A lone phenylalanine sits among the strands and loops of a patch on the target, the flagellar protein FlbD from Micrococcales. The binder is an antibody Fv. Nothing here is measured: every structure and outcome is a computed prediction.

Target: MIVVTRLDGRHFAVNPDLIERIFESPDTTLVMADGARFIVTEAMVEVIEKIAHFRARVISIAYNDDDEGATTRTSPRLSIIHPTGPAGGATTGGH

Starting design: VH: QITLKESGPTLVKPTQTLTLTCTVSGFSLTYSSVHWIRQPPGKALEWLGVISIPGKPHYNAAFMSRLTITKDNSKNQVVLTMNNMDPVDTATYYCARLNNQLQAFDYWGQGTLVTVSS VL: DIQMTQSPSSLSASVGDRVTITCKASQDDIYFLAWYQQKPGKAPKLLIYDASKRYTGVPDRFSGSGYGTDFTFTISSLQPEDIATYFCQQSNEPPYTFGQGTKLEIK

Modelled complex:
Amino acid sequence: MIVVTRLDGRHFAVNPDLIERIFESPDTTLVMADGARFIVTEAMVEVIEKIAHFRARVISIAYNDDDEGATTRTSPRLSIIHPTGPAGGATTGGH
Amino acid sequence: QITLKESGPTLVKPTQTLTLTCTVSGFSLTYSSVHWIRQPPGKALEWLGVISIPGKPHYNAAFMSRLTITKDNSKNQVVLTMNNMDPVDTATYYCARLNNQLQAFDYWGQGTLVTVSS
Amino acid sequence: DIQMTQSPSSLSASVGDRVTITCKASQDDIYFLAWYQQKPGKAPKLLIYDASKRYTGVPDRFSGSGYGTDFTFTISSLQPEDIATYFCQQSNEPPYTFGQGTKLEIK
């Protein structure tokens, strides 16, 4: 999820994997895969940077979790959804 | 209920400055951009520019040296200023609202014909 | 700048005919493509947005199609009130650009 800003100044989170296209014409428009459109105050390059930062952070969290074993952290964890029972510890999670 | 209306002089002499005001009603300039577009007689529409919702101007490069667009959200006005007018600038000048959901001009003013001649 | 080239420049057809107008962009990947109708002495009216979606209140006989660089506007059965000039327009990026127009007349 990346946080972007509505025209009225309120923030909302959007799933960057569902952004199909970004236009700056002249205001930045996020065109979603389902056809929804969101106008945001951020410049297009800023949105692209937020997407890049999000993906880098996901990778960083994955390496820290593996590297430190069972040590509890405040960072979020990501796991592959696995339909088998709880012995694997897998859960259904959103992206 | 949504309306746009262009007002200003209809006759301008060469080298003079043109000032046109677009007065809008039925929507807010805090949520919609209003663009200036002109049409020379018998010719294609030409996009001139816009002041974006947060207030940043964007101009067609062909006109940007002579063009200023400003707005006053509280007065519902968007103002076009074009310096150094020439007879080739004779056209009908429109203001039009960009609908952000459509990314198209859904409402236009009636237009004002501006003639540039001696 | 993205140039929009319309064809034909003028067209004469009979009431009930199918009319087709084409618009070609100088750059690929045009997403925001609109069609307008303009009658003499009047401002343009929006008919089609997103290349193929009818604006509110636009009759079913008006349609659009195409993607990328090649776009088509169709009137399925020409009516007398459809006498006008028709323009395509891109709003992918400033400066927004218009086709030169197609003047439609009834035979």

Binder residues are marked VH or VL, and unmarked residues are the target's. Numbering is sequential along each chain, with no antibody scheme applied.

The first candidate is VH S52→D / VL D29→L, in CDR-H2 and CDR-L1. The starting design has no dependable placement on the target, so its contacts are unknown. The predicted outcome is a loss. The candidate is equally unplaced, leaving the cause unclear.

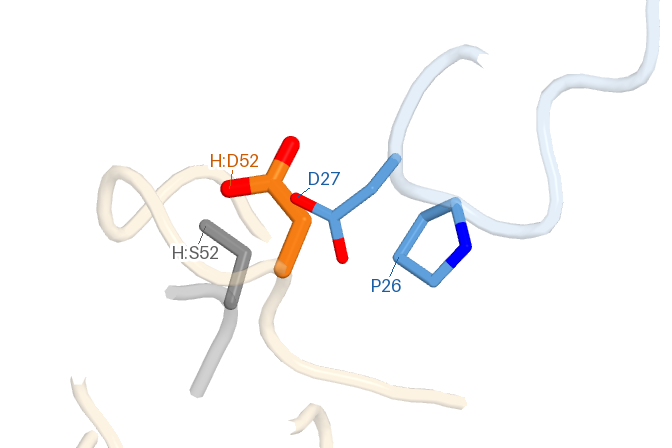
VH S52→D near P26 and D27, with the old side chain gray, the new one orange and target residues blue. These views use one predicted model apiece and draw its polar contacts as dashes; the text counts only contacts that most of the models share.

VH Y31→E / VL D29→F / VL S91→A puts an acid in CDR-H1, an aromatic ring in CDR-L1 and a methyl side chain in CDR-L3. With these swaps, the modelled binder underperforms the running best. No reliable interface emerges to explain why.

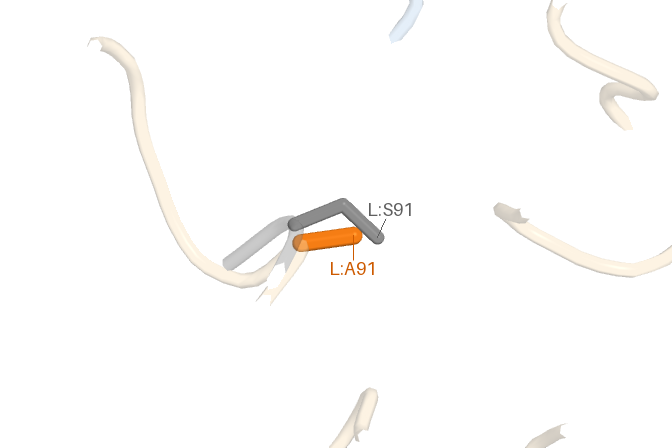
VL S91→A, with the old binder laid onto the new pose and no target residue close enough to draw.

VH N100→I / VL F32→L places branched aliphatic side chains in CDR-H3 and CDR-L1. The pair is predicted to weaken binding. The docking remains uncertain.

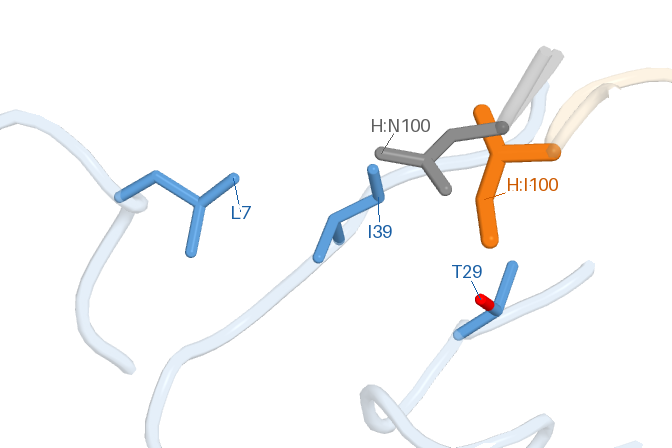
VH N100→I with L7, T29 and I39.

VL D29→P / VL D50→L removes an acid from both CDR-L1 and CDR-L2. The computed result for target engagement is a loss, again without interpretable contacts.

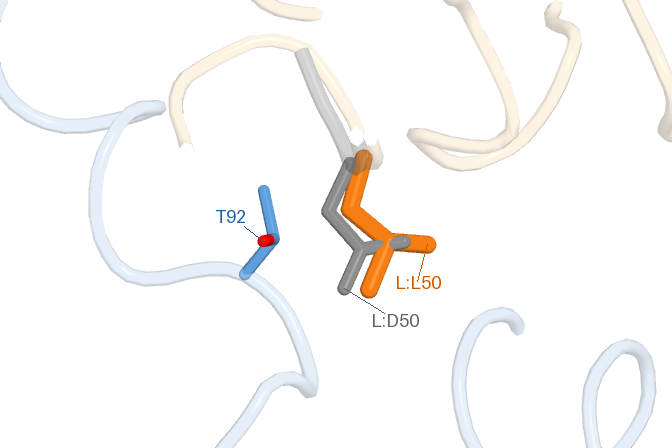
VL D50→L near T92, with the old binder laid onto the new pose.

VL D50→Q / VL Y96→S neutralizes the CDR-L2 acid and removes a ring from CDR-L3. The modelled binder falls short of the running best, still the starting design, and finds no settled position.

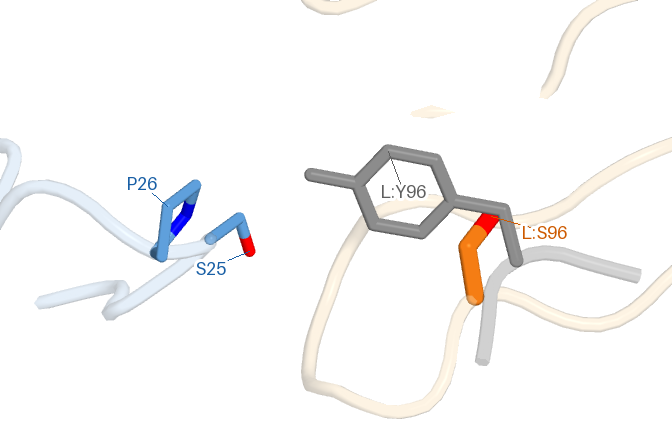
VL Y96→S beside S25 and P26.

VH P54→L / VL N92→D replaces a CDR-H2 proline and turns a CDR-L3 amide into an acid. The pair is predicted to strengthen binding and becomes the running best. A credible pose appears: VH L54 lies against L7 and T41, while VL D92 rests on F23 and hydrogen-bonds through its backbone to S25. Leucine plausibly offers the target loops more nonpolar surface, though either swap could be responsible.

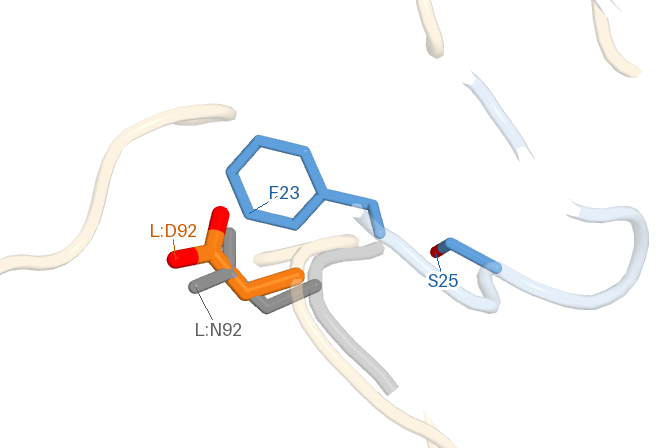
VL N92→D with F23 and S25.

VH L54→Y / VL Y96→V alters the leucine on L7 and T41 and a tyrosine that hydrogen-bonds to the side chain and backbone of S25. The predicted outcome is a large loss. The pose becomes unreliable, perhaps because valine cannot make those bonds or because the new ring crowds the loops.

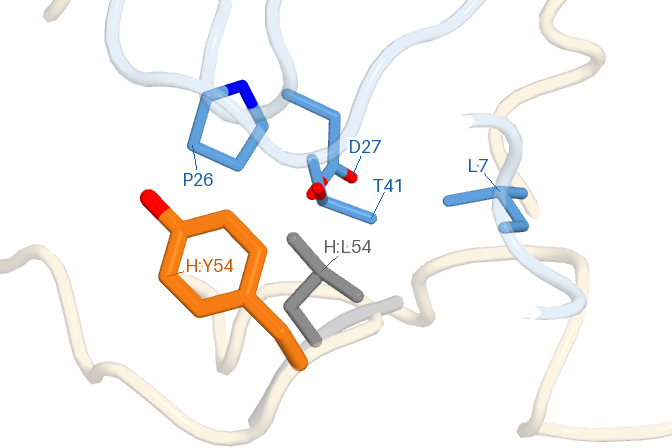
VH L54→Y among L7, P26, D27 and T41.

VH L54→P / VL D92→Q restores the proline opposite L7 and T41 and puts a longer amide at the contact with F23 and S25. The modelled binder falls far below the running best and has no clear placement. Both earlier swaps are gone, and glutamine apparently cannot stand in for them.

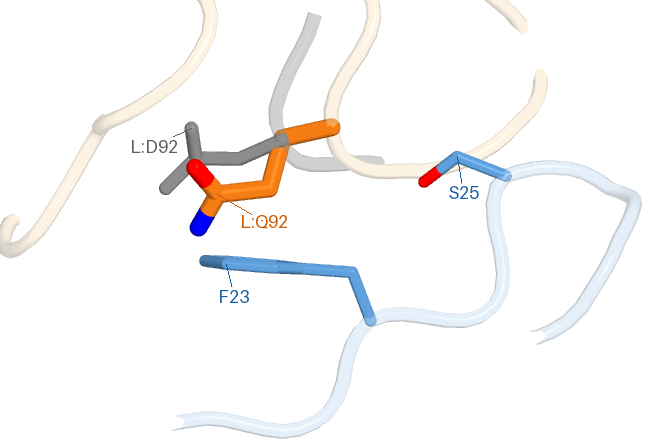
VL D92→Q beside F23 and S25.

VH L54→P / VH Q103→K / VL D92→N reverts the same two positions and changes a CDR-H3 glutamine that hydrogen-bonds to S25. Binding is predicted to stay about the same, so the running best stands. VH K103 keeps the bonds to S25, adds one to T29 and packs against both, while VH P54 touches only T41 and VL N92 only F23. This candidate is the starting design plus the lysine, so that swap alone improves on the start, possibly through its longer reach as a donor.

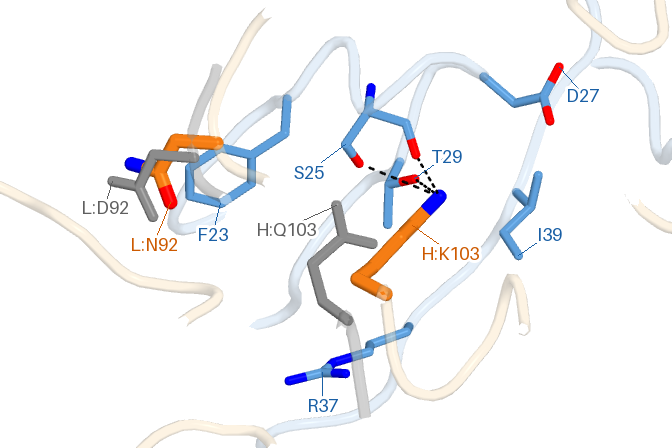
VH Q103→K / VL D92→N with F23, S25, D27, T29, R37 and I39.

VH S52→D / VL Y31→R / VL D92→E changes a serine on P26, a tyrosine spanning R21, F23 and V31, and the aspartate on F23. The computed outcome is a loss, with no trustworthy pose. Like charges may contribute, since the new arginine would face R21 and VH D52 would lie near D27.

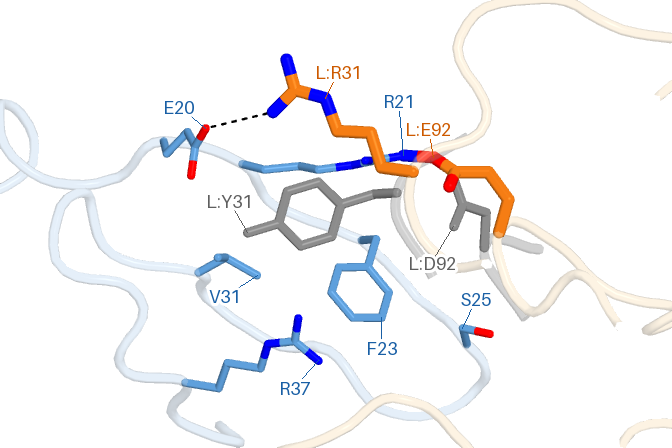
VL Y31→R / VL D92→E with E20, R21, F23, S25, V31 and R37.

VH Q103→E / VL D29→E / VL D92→V replaces the glutamine bonded to S25, an aspartate grazing R21 and the aspartate on F23. With these in place, the modelled binder trails the running best and cannot be placed with confidence. One possible cause is that charged glutamate lacks glutamine's side-chain hydrogen-bond donor.

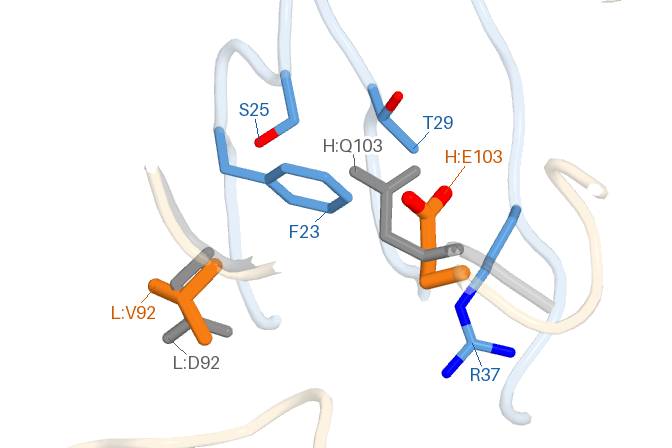
VH Q103→E / VL D92→V with F23, S25, T29 and R37.

VH Q103→K / VL P94→T changes that glutamine at S25 and a CDR-L3 proline that only brushes E24. The pair is predicted to strengthen binding and is carried forward. VH K103 hydrogen-bonds to S25 and VL T94 packs against it, although VL Y96 loses its bond to the serine's side chain. The gain fits the lysine's earlier showing, but threonine may share in it.

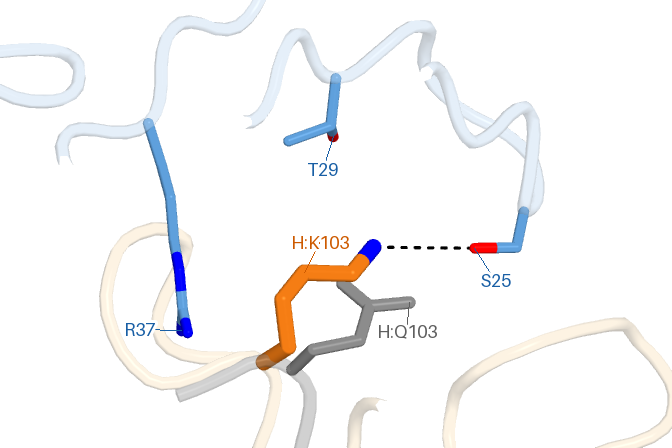
VH Q103→K with S25, T29 and R37.

VH T30→S / VH N99→D / VL Y96→F alters CDR-H1 and CDR-H3 residues with no lasting target contact, plus the tyrosine that lies on S25 and bonds to its backbone. The predicted outcome is an improvement, giving a new running best. VL F96 still rests on S25, VH S30 skims L7 and VH D99 has no regular partner. VH H35 now meets P26 and VH K103 bonds to the S25 backbone, while VL S91 and VL T94 let go of S25. The tyrosine hydroxyl looks dispensable here, perhaps because lysine takes over its role, but no swap is isolated.

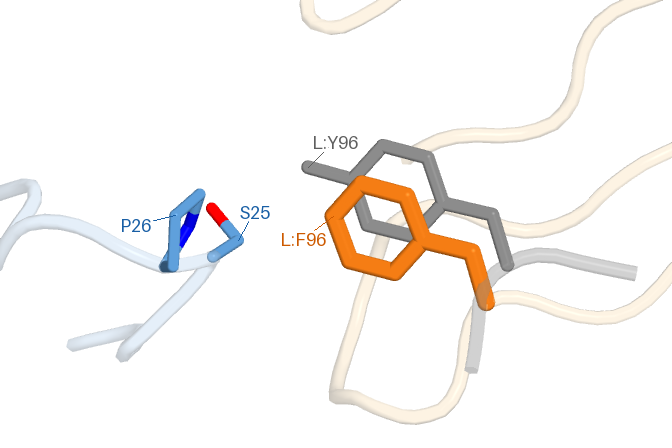
VL Y96→F beside S25 and P26.

VH Y31→T / VL F32→I replaces two rings, the first on L7 and the second on F23 and R37. The modelled binder underperforms the running best by a wide margin. Threonine loses L7, isoleucine keeps only F23, and VH K103 no longer bonds to S25. The shorter, branched side chains probably cannot cover what the rings do, and new backbone bonds elsewhere fail to compensate.

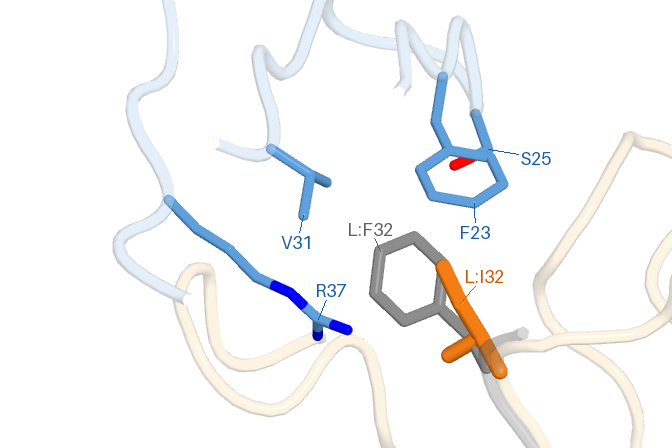
VL F32→I with F23, S25, V31 and R37.

VH Q101→W / VL Y31→N changes a CDR-H3 glutamine whose backbone bonds to R37 and the tyrosine across R21, F23 and V31. The pair is predicted to weaken binding greatly. Tryptophan keeps the backbone bond and adds packing on R37, while asparagine retains R21 and F23 but misses V31. Lost aromatic coverage or tryptophan's bulk may matter, though the contacts hardly explain so large a drop.

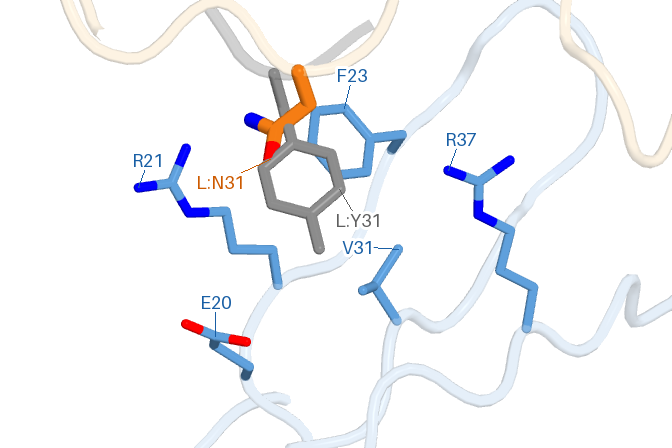
VL Y31→N with E20, R21, F23, V31 and R37.

VH L54→H / VL Y31→D / VL D50→Y changes the leucine on T41, the same tyrosine, and an aspartate salt-bridged to R37. The computed outcome is a large loss, and the placement turns uncertain. Removing the charge partner of R37 and setting an acid against nonpolar F23 and V31 are both plausible costs.

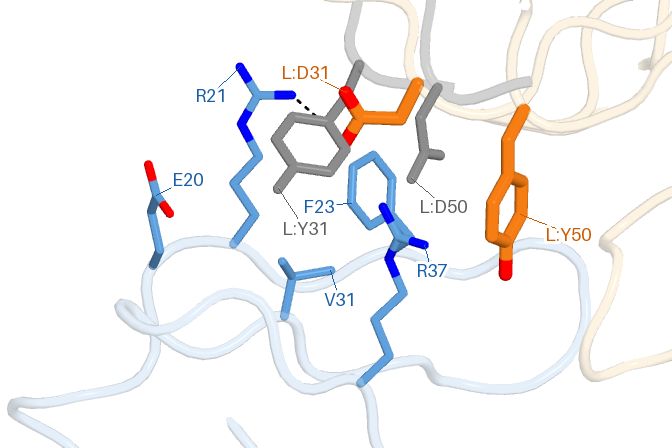
VL Y31→D / VL D50→Y with E20, R21, F23, V31 and R37.

VH K103→P / VL D29→E / VL F96→Y replaces the lysine bonded to S25 and T29, an aspartate whose backbone bonds to R21, and the ring on S25. The modelled binder does far worse than the running best. Proline merely grazes R37, glutamate has no stable contact, and tyrosine stays on S25. Some packing on F23, P26 and V31 also disappears. Proline's inability to donate hydrogen bonds is a likely contributor.

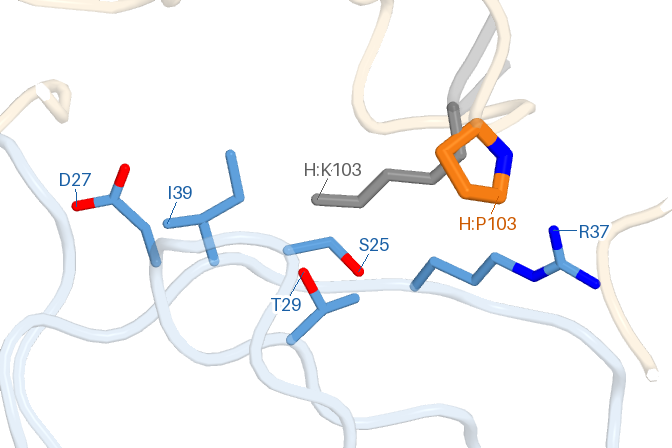
VH K103→P with S25, D27, T29, R37 and I39.

The best design overall carries VH T30→S / VH P54→L / VH N99→D / VH Q103→K / VL N92→D / VL P94→T / VL Y96→F. It is predicted to bind far better than the start, with moderate confidence in its interface.

Final design: VH: QITLKESGPTLVKPTQTLTLTCTVSGFSLSYSSVHWIRQPPGKALEWLGVISILGKPHYNAAFMSRLTITKDNSKNQVVLTMNNMDPVDTATYYCARLDNQLKAFDYWGQGTLVTVSS VL: DIQMTQSPSSLSASVGDRVTITCKASQDDIYFLAWYQQKPGKAPKLLIYDASKRYTGVPDRFSGSGYGTDFTFTISSLQPEDIATYFCQQSDETPFTFGQGTKLEIK

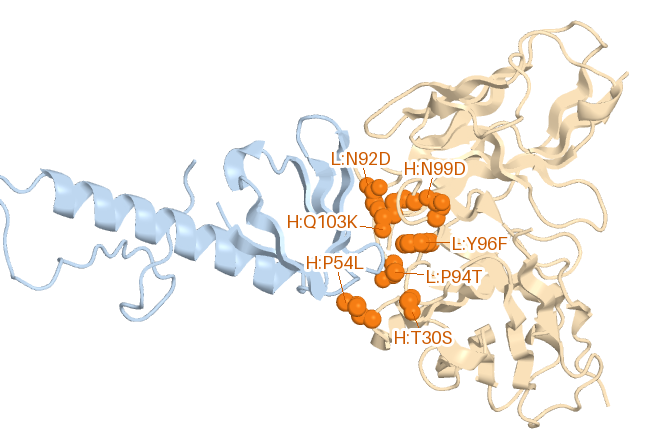
The final complex, with the target pale blue, the binder pale orange and side chains that differ from the start as orange spheres.

The predictions favor a long hydrogen-bond donor, lysine, at VH 103 to reach S25 and T29, with a ring at VL 96 against S25. Around F23 they favor aromatics at VL 31 and VL 32, aspartate at VL 92, and an acid at VL 50 to pair with R37. The target loops suit nonpolar packing, with VH Y31 and VH I53 on L7 and VH L54 on T41, while VH H35, VH V50, VH S52 and VH H58 surround P26.

They disfavor candidates that trade the interface rings for smaller or charged side chains, put proline or glutamate at VH 103, or remove the acid facing R37. Because the swaps come in groups, most of these single-position preferences remain inferences.